Designing a nanobody against a YCII-related domain protein

The target is a YCII-related domain-containing protein from Acidobacteriaceae, and the sequence used may be one domain of it. The site is a mostly helical surface that mixes hydrophobic, polar and charged side chains.

Target sequence: MNRYMMLFRGTRALTESELEQRAIAIQNWVAMVRQKGINLDPRILDQMVGTYSEKDGAVASEAASKDPALAAVVSFEAADDKTAEAIAEAHPSLHYGVILELRRWQSPAV

Starting nanobody (VHH): EVQLVESGGGLVQAGGSLRLSCVASGITDDLEFMAWYRQPPGNERDWVATIIGGSTFYADSVKGRFTVSRDNAKNTLYLQMNSLEPEDTATYYCWDYWNKIWGQGTLVTVSS

This is the structural model for those sequences.
């Protein structure tokens, strides 16, 4: 079993109709993926608290911006990349201006 | 192996209806993750509709006019297209998410 993470980045605003249609479609997608024996661990990313980087040799901070590029992450385990890709490619958000990145991940050693 | 074959395309006047079929062979699943796409002449493929399990959802441009259904006993996915407009002119493809397979397409031409 391999560990996967889907990263969801929105690229446009949605209408109320689009939001409603997408929400229903995601519920159905979740149910079908679960029926295939795959456990999904979703995290909805809320308002950004801050951004931190090194500037002029010191750590600098900036106030939270309006909308984060990364809106949600979903982790899951699957037998192989083909299965993980099928799950990602069937995600309804792809039809609503979302860029979906699929990555393998692992816990740090030790 | 796994194969998808679309049929039912043709020439129809605006306001008319067509029903497309996608017959699946060699598939081990019961058409649980399937979609319809279309490619207008000279353009990229556009998503039309998806069926996931027993639920369907649609692109805004076809919502209320198109309906996806399936008959698992016949291994067939359907696209019922009503109130056709010239903008619906395209080659229509079915897509299987699990097997990652396209059909060869069926041409729909809607005339004024």

Residues are numbered sequentially along each chain, not by an antibody scheme. Every structure and every effect on binding here comes from computer prediction, not measurement. Substitutions are always in the binder, and each design is built on and compared with the running best, initially the starting nanobody.

Ser55, in CDR2, lies against target Asn28 and hydrogen bonds to it. What does Ser55Phe do?

Result: The modelled interaction gets stronger, and this design becomes the running best. The hydrogen bond is gone, but the ring rests on target Ile24, Ala25 and Asn28. Covering this largely nonpolar stretch of helix is probably worth more than one exposed polar bond.

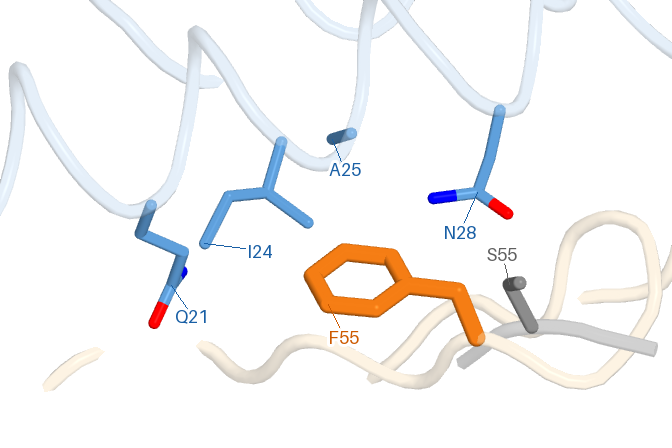
Ser55Phe, with the old side chain in gray, the new one in orange, and target Gln21, Ile24, Ala25 and Asn28 in blue. In every panel, a dashed line is a polar contact in that particular model; a bond that most other predictions lack is treated as absent in the text.

Lys100, in CDR3, forms salt bridges with target Glu85 and Glu89. How does the uncharged Lys100Gln compare?

Result: It ranks better and is carried forward. Gln100 sits against target Ala86 and hydrogen bonds to Glu89. A close fit with polar bonding may matter more here than charge alone.

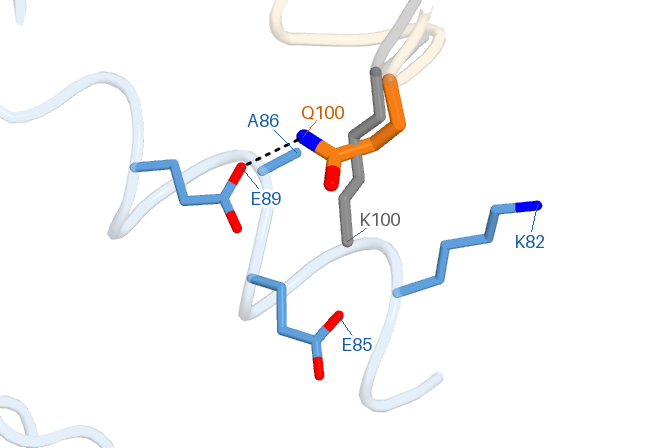
Lys100Gln with target Lys82, Glu85, Ala86 and Glu89.

Phe33, in CDR1, contacts target Trp29, Met32 and Ala90. What follows from Phe33Gly?

Result: The design ranks far worse. Gly33 keeps no steady contact, and its neighbours rearrange: binder Ile52 trades target Asn28 and Trp29 for Ala90, and binder Trp47 loses its hydrogen bond to target His95. Removing the ring probably leaves a hydrophobic gap that this design fills poorly.

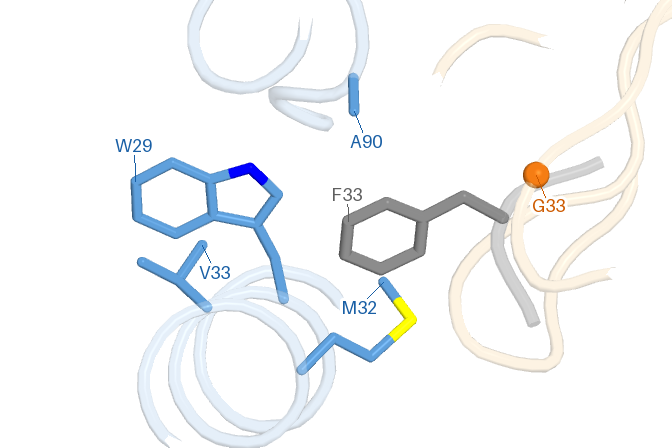
Phe33Gly with target Trp29, Met32, Val33 and Ala90.

In CDR2, Ile52 touches target Asn28, Trp29 and Met32, while Gly53 grazes Met32. In CDR3, Trp98 meets target Lys36, Thr83 and Ile87. How do Ile52Pro, Gly53Thr and Trp98Phe fare together?

Result: The combination is predicted to be severely damaging, and no reliable binding arrangement emerges. Adding proline and removing glycine could distort CDR2, but the substitutions cannot be judged separately here.

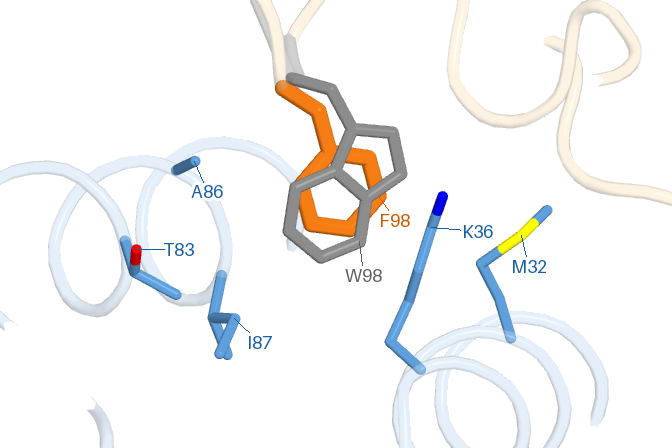
Trp98Phe with target Met32, Lys36, Thr83, Ala86 and Ile87.

Phe33 lies against target Trp29, Met32 and Ala90, Tyr97 of CDR3 against Glu89 and Ala90, and Gln100 against Ala86 and Glu89. What about Phe33Leu, Tyr97Trp and Gln100Ala?

Result: This design is far inferior by the score and cannot be placed on the target with confidence. Reshaping neighbouring hydrophobic contacts while removing a hydrogen bond may be too disruptive, though the cause is not isolated.

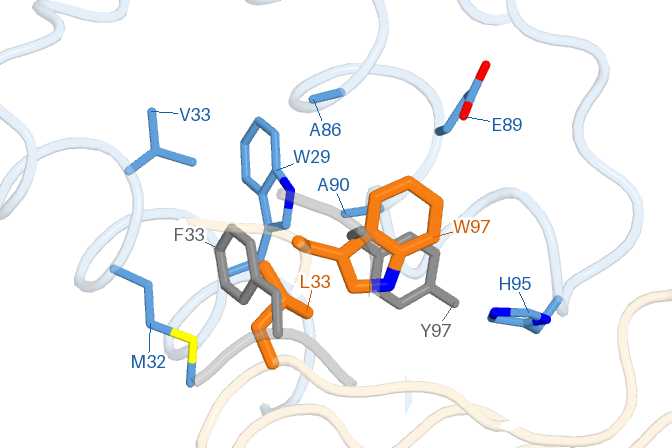
Tyr97Trp and Phe33Leu with target Trp29, Met32, Glu89, Ala90 and His95.

Tyr97 rests on target Glu89 and Ala90. What is the effect of Tyr97Leu alone?

Result: The modelled interaction gets much weaker. Leu97 touches the same residues, but binder Ile52 again moves from target Asn28 and Trp29 to Ala90, and binder Trp47 loses its bond to target His95. The cost seems to lie in this wider rearrangement.

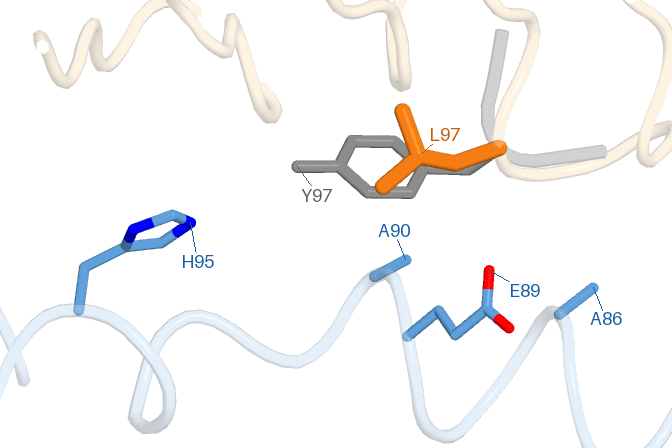
Tyr97Leu with target Ala86, Glu89, Ala90 and His95.

Trp98 spans target Lys36, Thr83 and Ile87. How does Trp98Phe do by itself?

Result: It ranks worse. Phe98 keeps target Lys36 and Ile87 but loses Thr83, so in this setting the smaller ring apparently covers less of the patch.

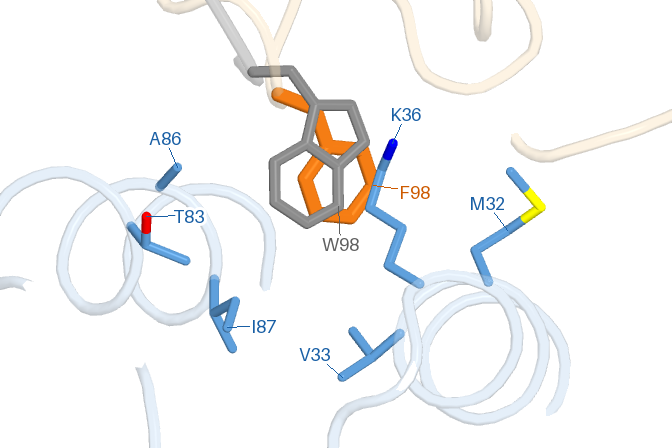
Trp98Phe with target Lys36, Thr83, Ala86 and Ile87.

Phe55 covers target Ile24, Ala25 and Asn28. What happens with Phe55Leu, hydrophobic but not aromatic?

Result: The substitution is predicted to be strongly deleterious. Leu55 reaches the same residues, while nearby binder Phe57 loses target Gln21. A broad, flat ring may cover the helix better and help position its neighbour.

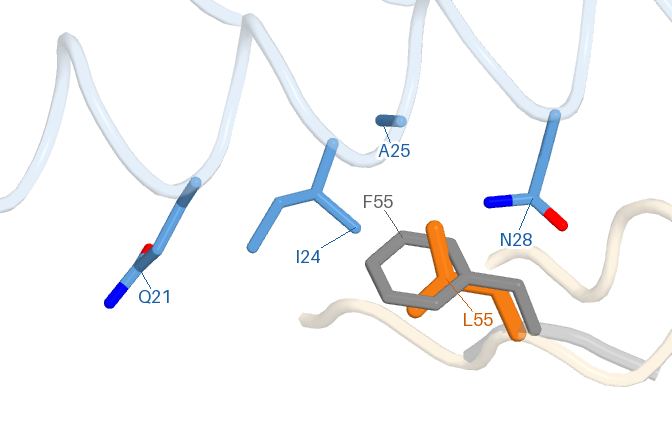
Phe55Leu with target Gln21, Ile24, Ala25 and Asn28.

Phe33 contacts target Trp29, Met32 and Ala90, Tyr97 contacts Glu89 and Ala90, and Gln100 touches Ala86 and bonds to Glu89. What comes of combining Phe33Gly, Tyr97Leu and Gln100Arg?

Result: The combination is predicted to be advantageous, and all three substitutions enter the running best. Arg100 lies along target Glu85 and Ala86 and forms salt bridges with Glu85 and Glu89. Gly33 only brushes target Met32, Leu97 rests on Ala90, and binder Phe57 gains target Tyr96.

Phe33Gly and Tyr97Leu each rank far worse alone, so their effects depend on context. Shrinking both may let the surfaces settle together differently, while arginine may unite a close fit with a complementary charge. Gln100Arg is never tested alone, so it cannot take the credit.

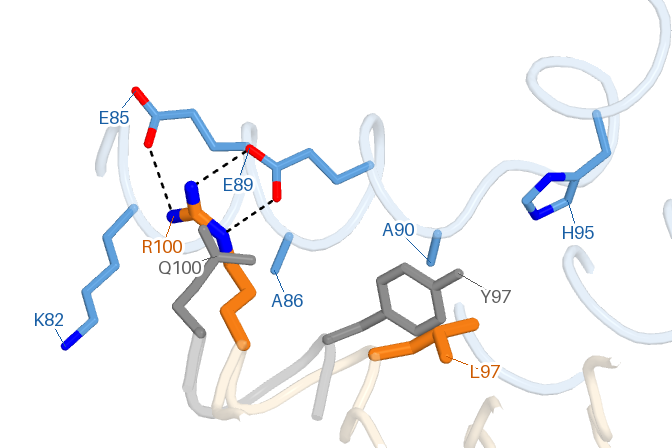
Gln100Arg and Tyr97Leu with target Glu85, Ala86, Glu89 and Ala90.

In this running best, Trp98 still meets target Lys36, Thr83 and Ile87. How does the acidic Trp98Glu fare?

Result: It ranks far worse, with no dependable model of the complex. Glutamate could in principle pair with target Lys36, but it probably cannot replace a ring lying over Ile87 and the lysine's nonpolar stem.

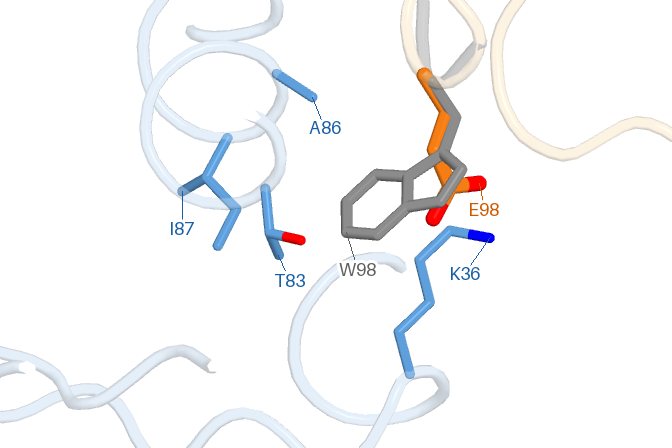
Trp98Glu laid onto the earlier design's pose, with target Lys36, Thr83, Ala86 and Ile87.

What does the small, polar Trp98Ser do at the same patch of target Lys36, Thr83 and Ile87?

Result: This too is predicted to be severely damaging, and the binder's placement is uncertain. Since a neutral replacement also fares badly, the lost ring is a likelier explanation than glutamate's charge.

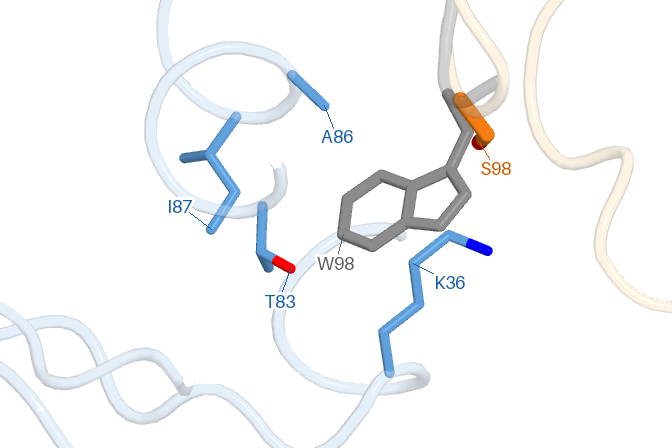
Trp98Ser laid onto the earlier design's pose, with target Lys36, Thr83, Ala86 and Ile87.

Binder Glu32, in CDR1, leans on target Met32. What does shortening it through Glu32Asp do?

Result: The change is predicted to be neutral, and the running best keeps glutamate. Asp32 still touches target Met32, suggesting that exact length matters little here.

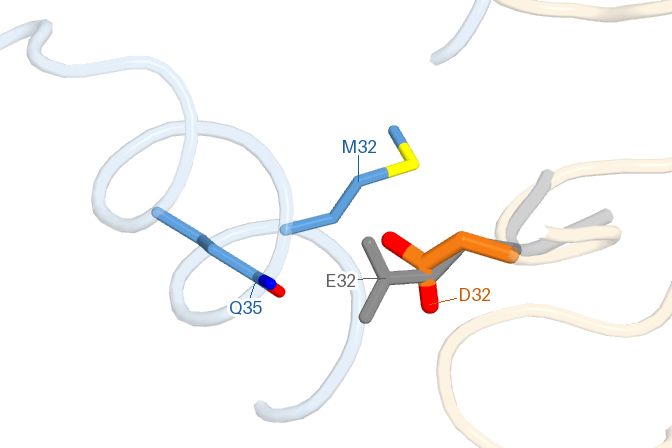
Glu32Asp with target Met32 and Gln35.

Phe57, in CDR2, sits among target Gln21, Ala25, Pro92 and Tyr96. How does the larger Phe57Trp compare?

Result: It is inferior by the score. Trp57 loses target Tyr96 and keeps the others, and a new hydrogen bond from binder Lys63 to target Gln21 does not compensate. The space seems better matched to a single ring.

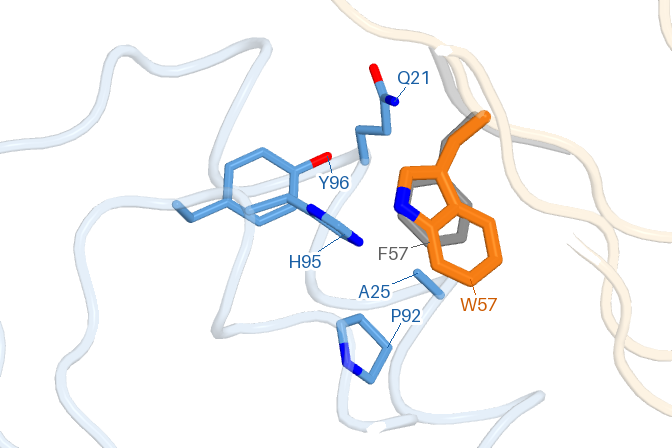
Phe57Trp with target Gln21, Ala25, Pro92, His95 and Tyr96.

Leu97 rests on target Ala90, next to the acidic Glu89. What does Leu97Arg do?

Result: The modelled interaction gets much weaker, and no convincing arrangement is found. A long, charged side chain probably suits the nonpolar Ala90 surface poorly, and binder Arg100 already pairs with target Glu89.

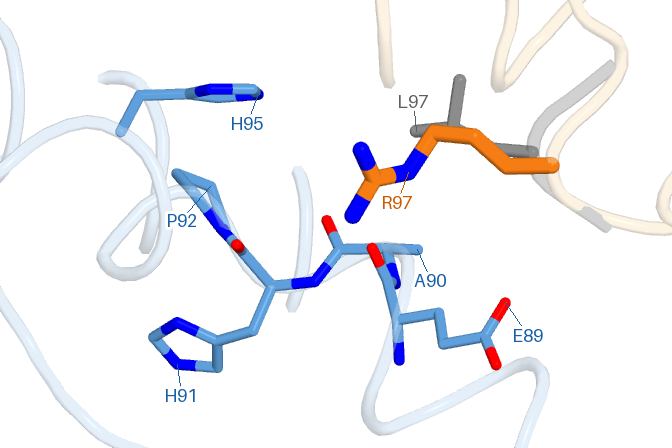
Leu97Arg laid onto the earlier design's pose, with target Glu89, Ala90, Pro92 and His95.

In CDR1, binder Asp29 skims target Lys36 and binder Glu32 touches target Met32. In CDR3, binder Trp95 skims target Glu89. What about Asp29Tyr, Glu32Arg and Trp95Phe together?

Result: The design ranks far worse and has no trustworthy placement. Making CDR1 more positive near target Lys36 could be unfavorable, as could altering support for CDR3, but no single substitution can be blamed.

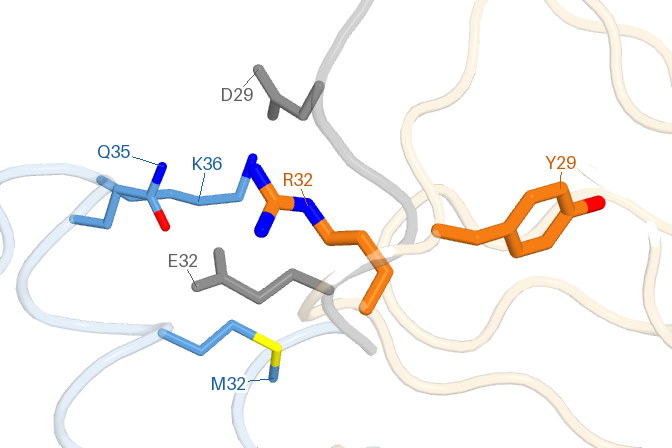
Glu32Arg and Asp29Tyr with target Met32, Gln35 and Lys36.

Trp98 contacts target Lys36, Thr83 and Ile87. How does Trp98Phe fare now that the binder carries Gly33, Leu97 and Arg100?

Result: This time it is predicted to be tolerated, ranking about the same, and tryptophan stays. Phe98 keeps target Lys36 but otherwise shifts to Met32, Val33 and Ala90. It may be using room vacated by binder Phe33, which would offset the contacts it gives up.

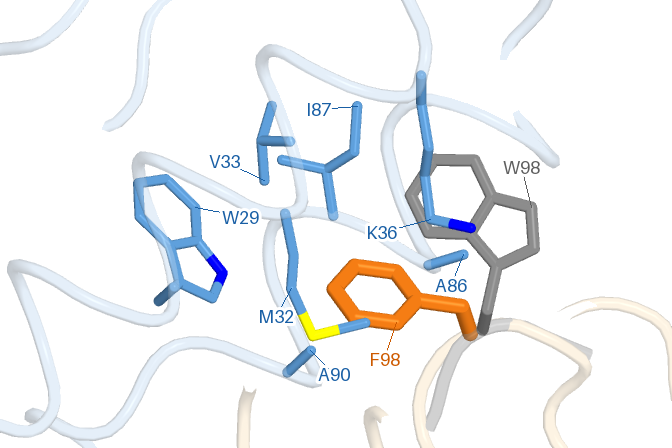
Trp98Phe with target Met32, Val33, Lys36, Ile87 and Ala90.

Phe55 covers target Gln21, Ile24, Ala25 and Asn28, Leu97 touches Ala90, and Trp98 meets Lys36, Thr83 and Ile87. What follows from Phe55Leu, Leu97Val and Trp98Val?

Result: The set is predicted to be strongly deleterious, and the complex cannot be modelled reliably. All three side chains stay hydrophobic but shrink, probably leaving too little surface in contact. This fits the earlier Phe55Leu outcome without revealing each substitution's share.

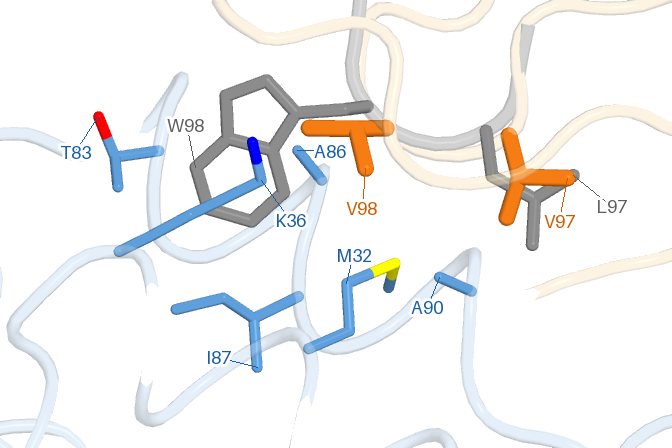
Trp98Val and Leu97Val laid onto the earlier design's pose, with target Met32, Lys36, Thr83, Ile87 and Ala90.

Tyr58, in CDR2, has only glancing contact with target Gln21. What does Tyr58Trp do?

Result: The design ranks about the same and is not carried forward. Trp58 makes a backbone hydrogen bond to target Gln21, and binder Lys63 bonds to target Ser17. Such bonds at the rim, probably exposed to water, seem to add little.

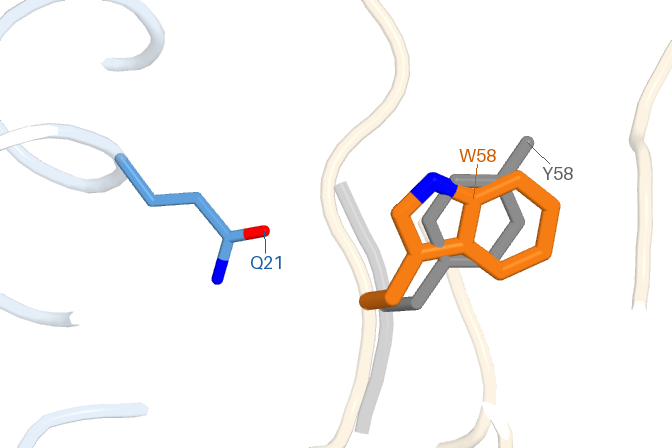
Tyr58Trp with target Gln21.

Leu97 touches target Ala90. What happens when Leu97Tyr restores the starting residue?

Result: It ranks worse, so leucine stays. Tyr97 contacts target Glu89 and Ala90 and hydrogen bonds to His95, while binder Trp98 loses target Thr83 and gains Met32. The larger ring may displace its neighbour. Tyrosine is thus favored alongside binder Phe33 and Gln100, but leucine alongside Gly33 and Arg100.

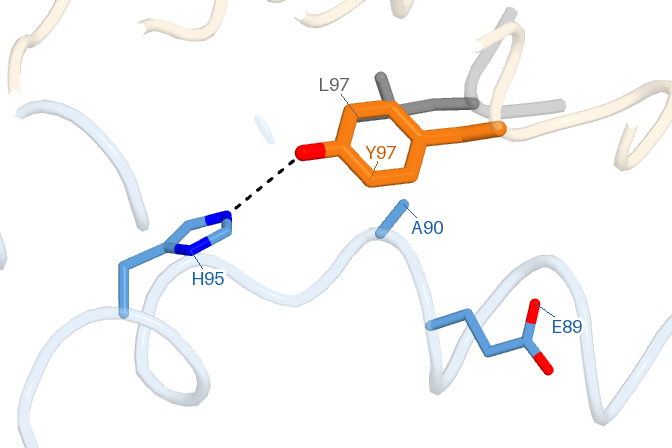
Leu97Tyr with target Glu89, Ala90 and His95.

The best design overall carries Phe33Gly, Ser55Phe, Tyr97Leu and Lys100Arg, the last reached by way of glutamine. It ranks far better than the start, and its predicted interface is of moderate confidence.

Final sequence: EVQLVESGGGLVQAGGSLRLSCVASGITDDLEGMAWYRQPPGNERDWVATIIGGFTFYADSVKGRFTVSRDNAKNTLYLQMNSLEPEDTATYYCWDLWNRIWGQGTLVTVSS

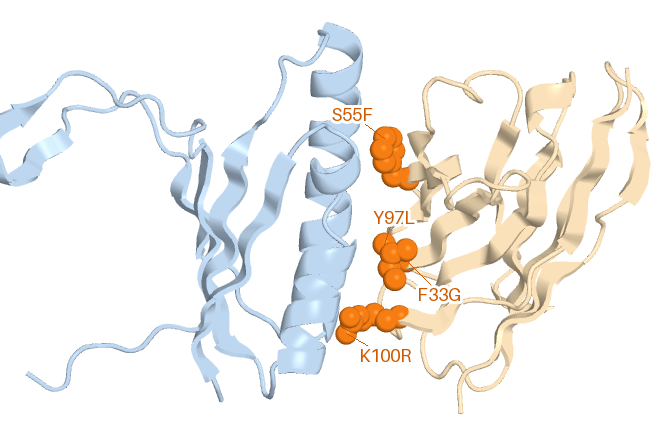
The final complex, with the target in pale blue, the binder in pale orange and the side chains that differ from the start as orange spheres.

The predictions favor a binder that covers this target's helices with well-fitted hydrophobic side chains. In CDR2, that means phenylalanine at 55 over target Ile24, Ala25 and Asn28, and phenylalanine at 57 among target Ala25, Pro92 and Tyr96. Binder Ile52 contacts target Trp29 and Met32, and framework Trp47 contacts target His95, although neither is varied alone. In CDR3, the predictions favor an aromatic ring at 98 beside target Lys36, with tryptophan the most consistent choice. They also favor leucine at 97 over target Ala90 when it comes together with glycine at 33 and arginine at 100, the arginine pairing with target Glu85 and Glu89.

The predictions argue against small or acidic residues at binder position 98, arginine at 97, leucine at 55, tryptophan at 57, and shrinking either 33 or 97 in isolation. Conservative substitutions at binder positions 32 and 58 make little predicted difference. Extra hydrogen bonds alone are a poor guide, and neighbouring positions are best judged together.